# Designing a nanobody against phosphoribosyl-ATP pyrophosphatase

The target is phosphoribosyl-ATP pyrophosphatase, an enzyme of histidine biosynthesis. Its site is mostly helical, mixing charged and hydrophobic side chains, and includes a short loop.

Target sequence: MSGAGEEDTFEKLYGIILDRLERRPEGSYTASLADRGMGHVARKVGEEAAELMVAALTGEGVAAEAADLIYHVLVLLAMTGVGLEGLKAELERRMPGAGDVGDGKKS

Starting nanobody: QVQLVESGGGLVQAGDSLRLSCAASGLTSRNIFLGWFRQAPGREREFVASIELKDGDTYGTDSVKGRFAISRDNAKNTMYLQMNSLKPEDTAVYYCAAMRPSFGDWLALYWGQGTQVTVSS

Folding the sequences together gives this model.
């Protein structure tokens, strides 16, 4: 699609995550998550989800907490090998009118 | 409004210890880190250490590893940097910061005014 010279925000973010997971530079939070392992990242996803719930109920900081959650989800996806492309494919398969004749058998 | 106030700096001799304090006010009980940066004359401000307020997870650079320890007092919303075996190279203005991890790195949202640490040989 057009936009090859303008990555969207999620693709830019995912690229940064991949770089930090590969290079592990000093002072990088993403690198520190990788060093601590997938279990730690999974715990962070749960924590950020709880923070988003609180933000939604109080009406404060919703975008910030959602961004934190999405970031940690993307880190976890990168570490599993599913990645952003895997996520996008799954979401698109479930959209109305996607035309996927085999959609119920992807597990 | 978030305010960060550092204290505990001073003039000491090489080998001495100092404990810096950062009193934070106006912080929500949200997913935020407190940390220390330092800036020596003619150099850029550099990350030293941080602690997650919620979990107590700590982070620090290799250059101070084993000599500096970050901790917190949950009851007082205060963070400490214990600096041991100080060297003249540790001379700098030390800044407290309230931070959020920013997509691979640290994003300082608020800064304190700084406290001077001077280590003479």
């Amino acid at each position: 699609m057009s936009g090859a010279g303008e990555e969207d925000t999620f693709e830019k973010l995912y690229g940064i995550i991949l770089d930090r997971l590969e290079r592990r530079p000093e002072g990088s939070y993403t690198a520190s998550l990788a060093d601590r392992g997938m279990g730690h990242v999974a715990r962070k996803v749960g924590e950020e989800a709880a923070e988003l719930m609180v933000a939604a109920l109080t009406g404060e900081g919703v975008a910030a907490e959602a961004a934190d959650l999405i970031y940690h989800v993307l880190v976890l996806l990168a570490m599993t090998g599913v990645g952003l492309e895997g996520l996008k494919a799954e979401l698109e398969r479930r959209m109305p009118g996607a035309g996927d004749v085999g959609d119920g058998k992807k597990s | 409004q978030v305010q960060l106030v550092e204290s505990g700096g001073g003039l000491v001799q090489a080998g001495d210890s100092l404990r810096l304090s950062c009193a934070a006010s106006g912080l929500t009980s949200r997913n935020i880190f407190l940390g220390w940066f330092r800036q020596a004359p003619g150099r850029e401000r550099e990350f030293v250490a941080s602690i997650e307020l919620k979990d107590g997870d700590t982070y620090g650079t290799d250059s101070v590893k084993g000599r500096f320890a970050i901790s917190r007092d949950n009851a007082k919303n205060t963070m400490y940097l214990q600096m041991n075996s100080l060297k003249p190279e540790d001379t700098a203005v030390y800044y407290c910061a309230a931070m959020r991890p920013s997509f691979g790195d640290w994003l300082a949202l608020y800064w304190g005014q700084g406290t001077q640490v001077t280590v003479s040989s």

Numbering is sequential along each chain, not by an antibody scheme. All structures and binding outcomes here are computer predictions, not measurements. Each mutant is made from the working design, the best so far, and compared with it.

## Mutant 1

Problem: Binder G104, in CDR3, hydrogen-bonds through its backbone to target S28, Y29 and T30. What does G104->Y do?

Solution: The change is predicted to be neutral and is not kept. Tyrosine reaches target I16, but the backbone bonds disappear, as does binder D105's salt bridge to target R20. Gain and loss may cancel.

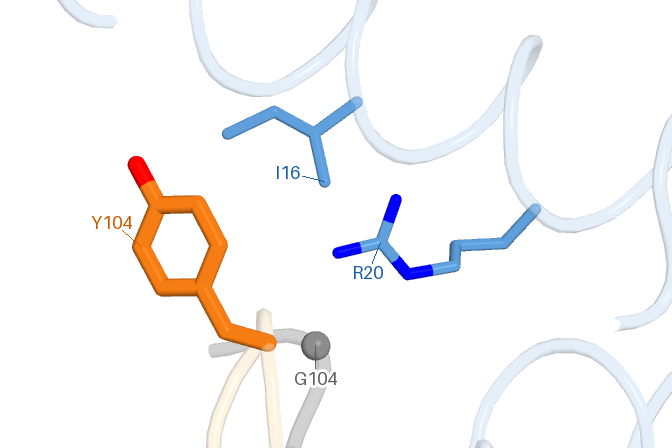
G104->Y near target I16 and R20, with the old binder laid onto the new pose (old side chain gray, new orange, target residues blue). Only one of the repeated predictions is pictured each time, with dashes for its possible hydrogen bonds; the discussion ignores those that don't recur across predictions.

## Mutant 2

Problem: How does G104->L fare at the same backbone-bonded position?

Solution: Predicted binding is essentially unchanged, so glycine stays. Leucine rests against target I16 and R20, again apparently trading hydrogen bonds for packing.

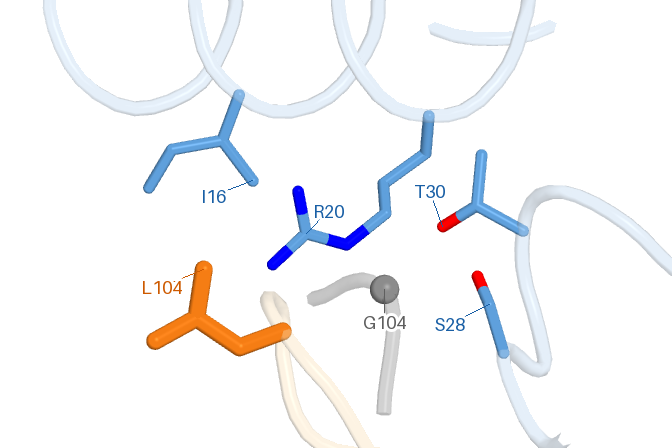
G104->L with target I16, R20, S28 and T30.

## Mutant 3

Problem: Binder D55, in CDR2, forms salt bridges with target R43 and K44 but lies near E47. What follows from D55->H?

Solution: Predicted binding is improved, and this becomes the working design. Histidine contacts and hydrogen-bonds to target E47 and E51, while binder D57 settles against target H40. Removing a negative charge beside these glutamates probably outweighs the lost salt bridges.

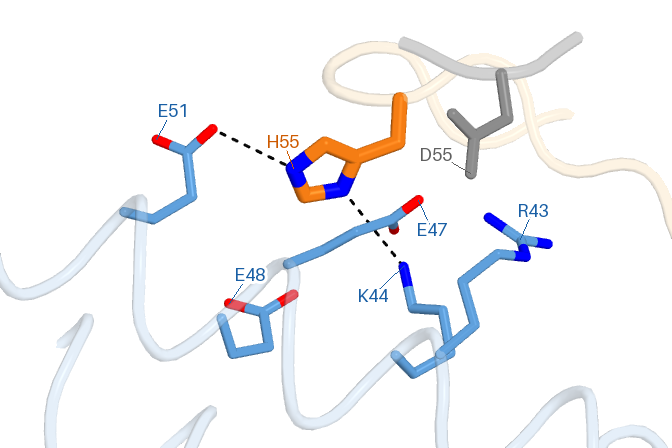
D55->H with target R43, K44, E47, E48 and E51.

## Mutant 4

Problem: Binder T58 makes a backbone bond to target R36. In CDR3, P101 touches target Y29, F103 touches L13, A67 and Y71, and G104 bonds to S28 and Y29. What does T58->N/P101->R/F103->L/G104->V do?

Solution: It comes out ahead in the prediction, and all four changes are carried forward. N58 keeps the backbone bond. R101 retains target Y29 and adds Y71 and a salt bridge to D68. L103 still meets L13 and Y71. V104 packs against I16 and Y71 while bonding to the Y29 and T30 backbone. Added charge pairing and packing plausibly help, but no single change can be credited.

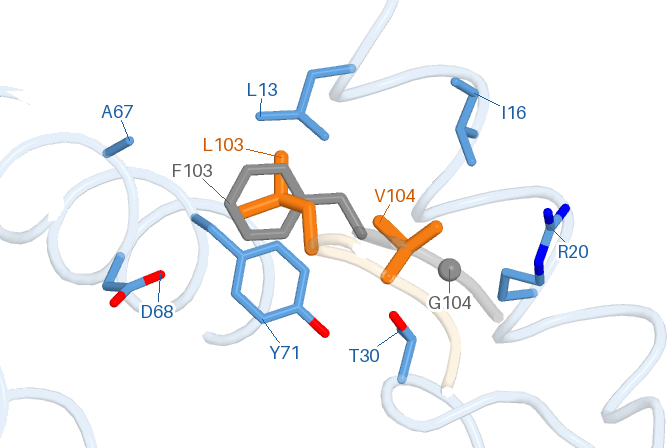
G104->V and F103->L with target L13, I16, R20, T30, A67, D68 and Y71.

## Mutant 5

Problem: Binder D57 touches target H40 and pairs with R43 and K44, N58 bonds to R36, D105 pairs with R20, and W106 covers G27, S28, Y29 and S32. How does D57->E/N58->G/D105->N/W106->F compare?

Solution: It is expected to be a much weaker binder and is dropped. E57 switches its charge pairing to target R36, and G58 keeps the backbone bond. N105 only hydrogen-bonds to R20, and F106 loses S32. Weaker charge pairing and a smaller ring could both contribute.

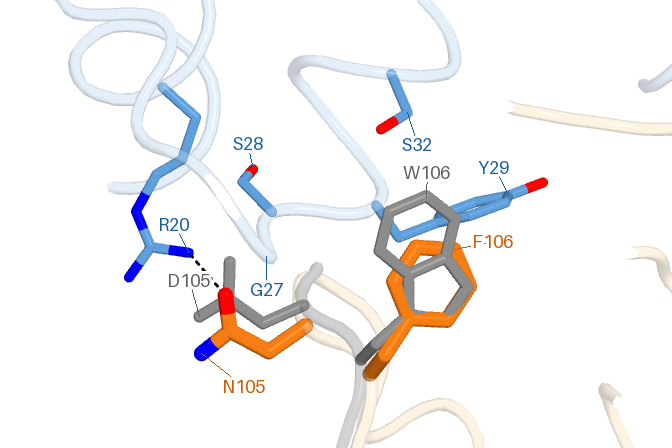
W106->F and D105->N with target R20, G27, S28, Y29 and S32.

## Mutant 6

Problem: Binder R101 lies against target Y29 and Y71 and pairs with D68. What is the effect of R101->K?

Solution: The change is predicted to be deleterious, so arginine stays. Lysine keeps target Y29 and the salt bridge but loses Y71. Charge alone seems insufficient, and arginine's broad, flat tip may fit better among the tyrosines.

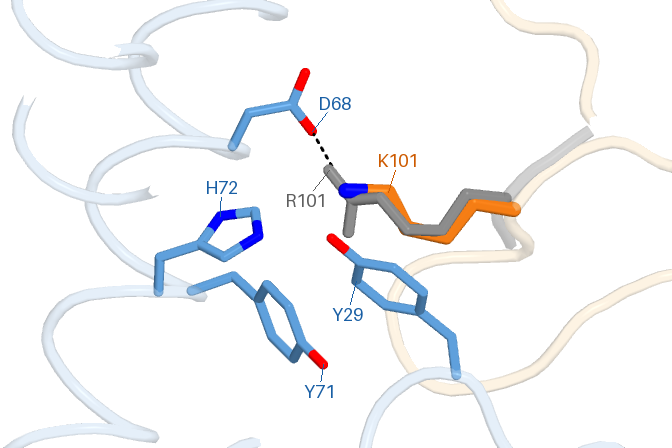
R101->K with target Y29, D68, Y71 and H72.

## Mutant 7

Problem: Binder K54 pairs with target E51, Y59 contacts Y29, S32, R36 and H40, L103 meets L13 and Y71, and D105 pairs with R20. What does K54->D/Y59->W/L103->Y/D105->W do?

Solution: Predicted binding is sharply reduced, and the mutant is discarded. It cannot be placed reliably on the target, so its contacts are unknown. Charge reversal beside target E51 and crowding by larger rings are possible causes.

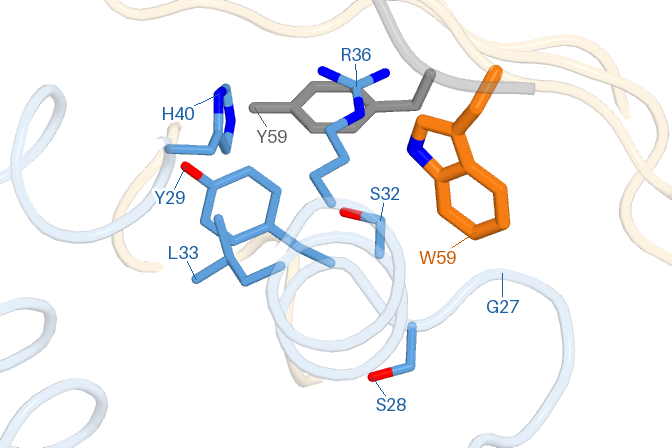
Y59->W with target G27, S28, Y29, S32, L33, R36 and H40.

## Mutant 8

Problem: Binder L103 sits against target L13 and Y71. How does L103->I fare?

Solution: The prediction is neutral, and leucine stays. Isoleucine touches the same residues, suggesting that this hydrophobic patch accepts either branching pattern.

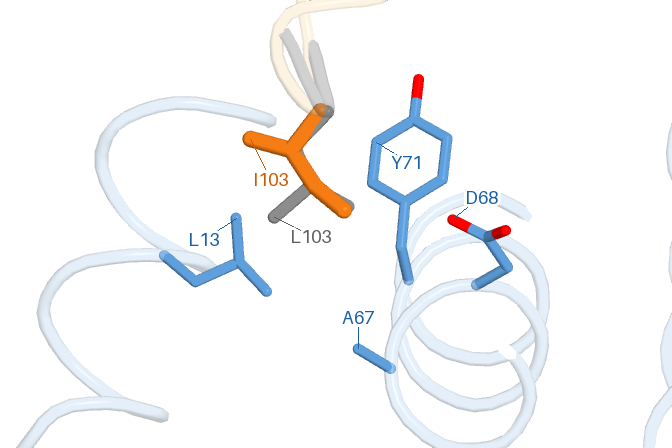
L103->I with target L13, A67, D68 and Y71.

## Mutant 9

Problem: Binder H55 touches target E47, R101 contacts Y29, D68 and Y71, S102 has no lasting partner, and W106 covers G27 to Y29 and S32. What follows from H55->T/R101->F/S102->R/W106->F?

Solution: This mutant falls far behind in the prediction and is not kept. T55 grazes target E47, and R102 finds no regular partner. F101 lies against Y29, D68, Y71 and H72 but cannot form a salt bridge, while F106 retains only Y29. These CDR3 losses are plausible causes, though neither is isolated.

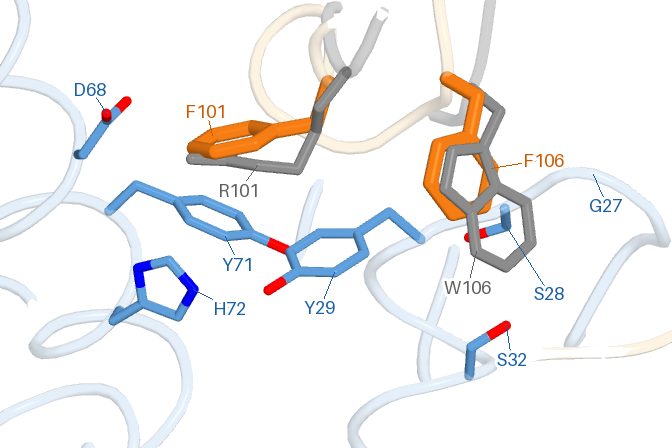
W106->F and R101->F with target G27, S28, Y29, S32, D68, Y71 and H72.

## Mutant 10

Problem: Binder H55 touches target E47, while L107 in CDR3 makes no consistent target contact. What does H55->T/L107->V do?

Solution: The pair is predicted to be beneficial, and both changes enter the working design. T55 only brushes target K44 and E47, and V107 still has no stable partner. The contacts do not explain the gain, but histidine appears dispensable here.

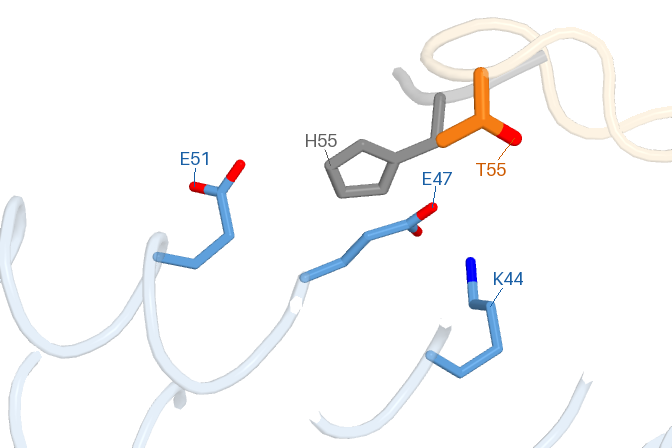
H55->T with target K44, E47 and E51.

## Mutant 11

Problem: Binder R101 now touches target Y29 and pairs with D68. What is the effect of R101->N?

Solution: Predicted binding is greatly reduced, so arginine stays. Asparagine keeps target Y29 but loses the salt bridge, and binder E52 ends up near target E48, a like charge. Alongside the milder loss with lysine, this suggests that a long, positive side chain matters.

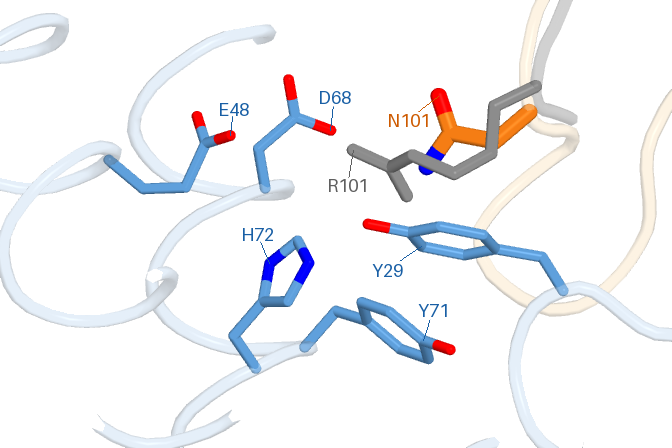
R101->N with target Y29, E48, D68, Y71 and H72.

## Mutant 12

Problem: Binder Y59, in CDR2, nestles among target Y29, S32, L33, R36 and H40, hydrogen-bonding to H40. How does Y59->L compare?

Solution: A much weaker binder is expected, and tyrosine is retained. Leucine keeps target Y29, S32 and R36 but loses L33 and H40. It probably lacks the necessary reach, and it has no hydroxyl for the hydrogen bond.

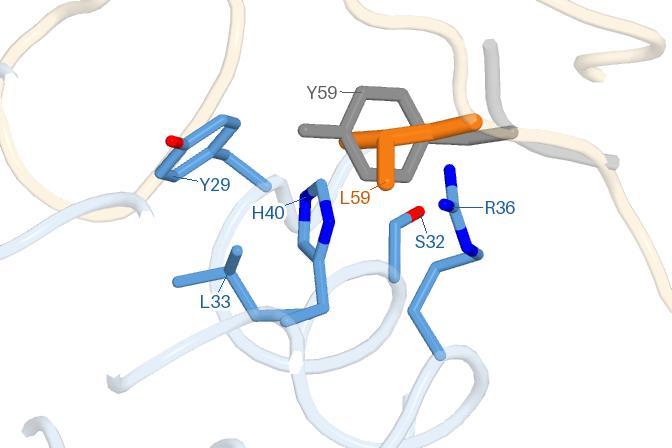
Y59->L with target Y29, S32, L33, R36 and H40.

## Mutant 13

Problem: Binder W106 covers target G27, S28, Y29 and S32. What does W106->L do?

Solution: It comes out behind in the prediction and is set aside. Leucine packs only against target Y29, despite a backbone bond to G27. Tryptophan's broad ring likely suits this stretch of small residues better.

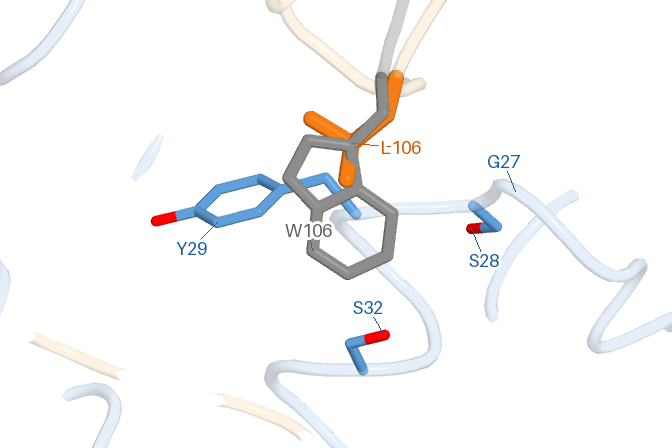
W106->L with target G27, S28, Y29 and S32.

## Mutant 14

Problem: Binder T55 brushes target K44 and E47, Y59 lies between Y29 and H40, R101 pairs with D68, and L103 meets L13 and Y71. What follows from T55->E/Y59->V/R101->F/L103->E?

Solution: The combination is predicted to be strongly deleterious and is dropped. No dependable pose emerges. It removes the tyrosine and arginine that single changes have shown to matter, and it may also put negative charge beside target E47 and into a hydrophobic patch.

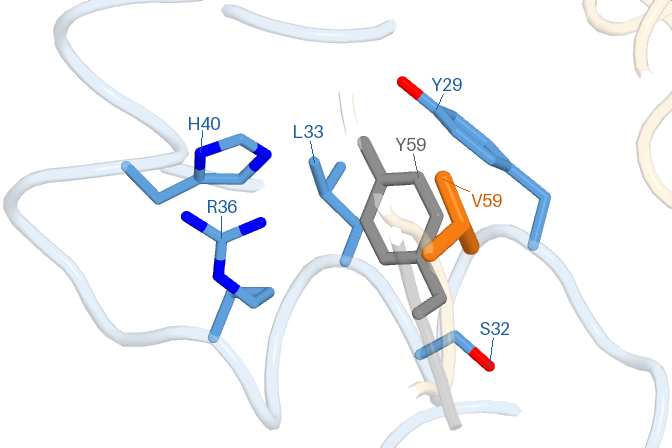
Y59->V with target Y29, S32, L33, R36 and H40, the mutant laid onto the working design's pose.

## Mutant 15

Problem: Binder D57 touches target H40 and pairs with K44 near E47, while Y59 contacts Y29, S32, L33, R36 and H40. How does D57->T/Y59->H fare?

Solution: Predicted binding is much reduced, and neither change is kept. T57 loses the salt bridge and only skims target R36 and H40. H59 contacts and hydrogen-bonds to S32 alone. Either loss could matter, and the second echoes Y59->L.

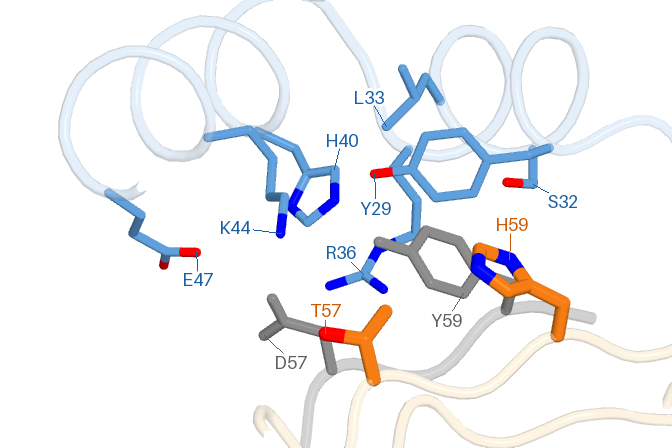
Y59->H and D57->T with target Y29, S32, L33, R36, H40, K44 and E47.

## Mutant 16

Problem: Binder V104 packs against target I16 and Y71 and bonds to Y29 and T30, while W106 covers G27 to Y29 and S32. What does V104->G/W106->F do?

Solution: The mutant comes out far behind in the prediction and is discarded. G104 makes backbone bonds to target S28, Y29 and T30 but loses I16 and Y71. F106 loses S32, and binder R101 now pairs with target E48, close to the like charge of K44. Reduced packing probably contributes, though the two changes cannot be separated.

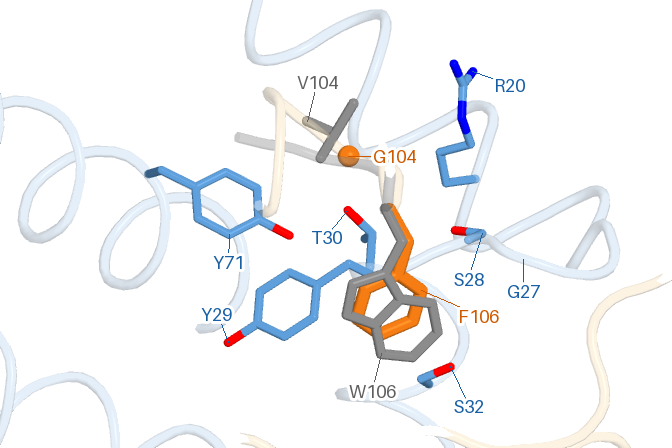
V104->G and W106->F with target R20, G27, S28, Y29, T30, S32 and Y71.

## What this target wants

The best design overall is mutant 10, which differs from the start by D55->T/T58->N/P101->R/F103->L/G104->V/L107->V. Its predicted binding is greatly improved, and its interface is modelled with confidence.

Final nanobody: QVQLVESGGGLVQAGDSLRLSCAASGLTSRNIFLGWFRQAPGREREFVASIELKTGDNYGTDSVKGRFAISRDNAKNTMYLQMNSLKPEDTAVYYCAAMRRSLVDWVALYWGQGTQVTVSS

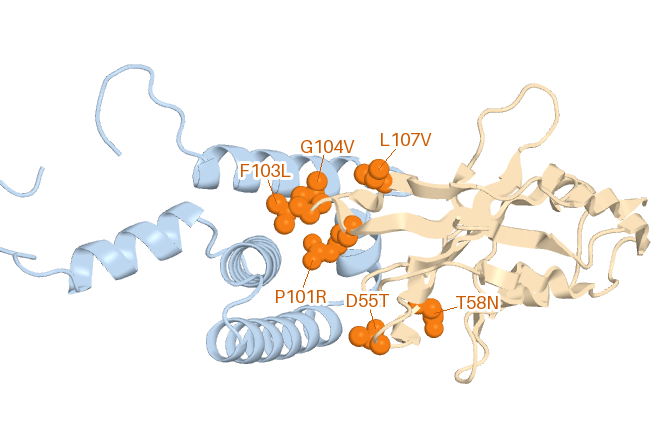
The final complex, with the target pale blue, the binder pale orange and side chains that differ from the start as orange spheres.

The predictions favor a binder that surrounds target Y29. Single changes give the clearest support to three binder residues: Y59, whose ring and hydroxyl reach target H40; R101, whose long, positive side chain pairs with D68; and W106, whose broad ring covers G27 to Y29 and S32.

Beside target L13, I16 and Y71, they favor leucine or isoleucine at binder position 103. Valine at 104 combines packing with backbone bonds, although it is never tested alone. An uncharged residue at 55 suits the neighborhood of target E47. Binder E52 and D57 pair with target K44, K54 with E51, and D105 with R20, but their individual value is untested.

The predictions argue against shrinking binder residues 59 or 106, replacing R101 even with lysine, or putting an acid at 55. Bulk at 104 that costs the backbone bonds brings no predicted gain.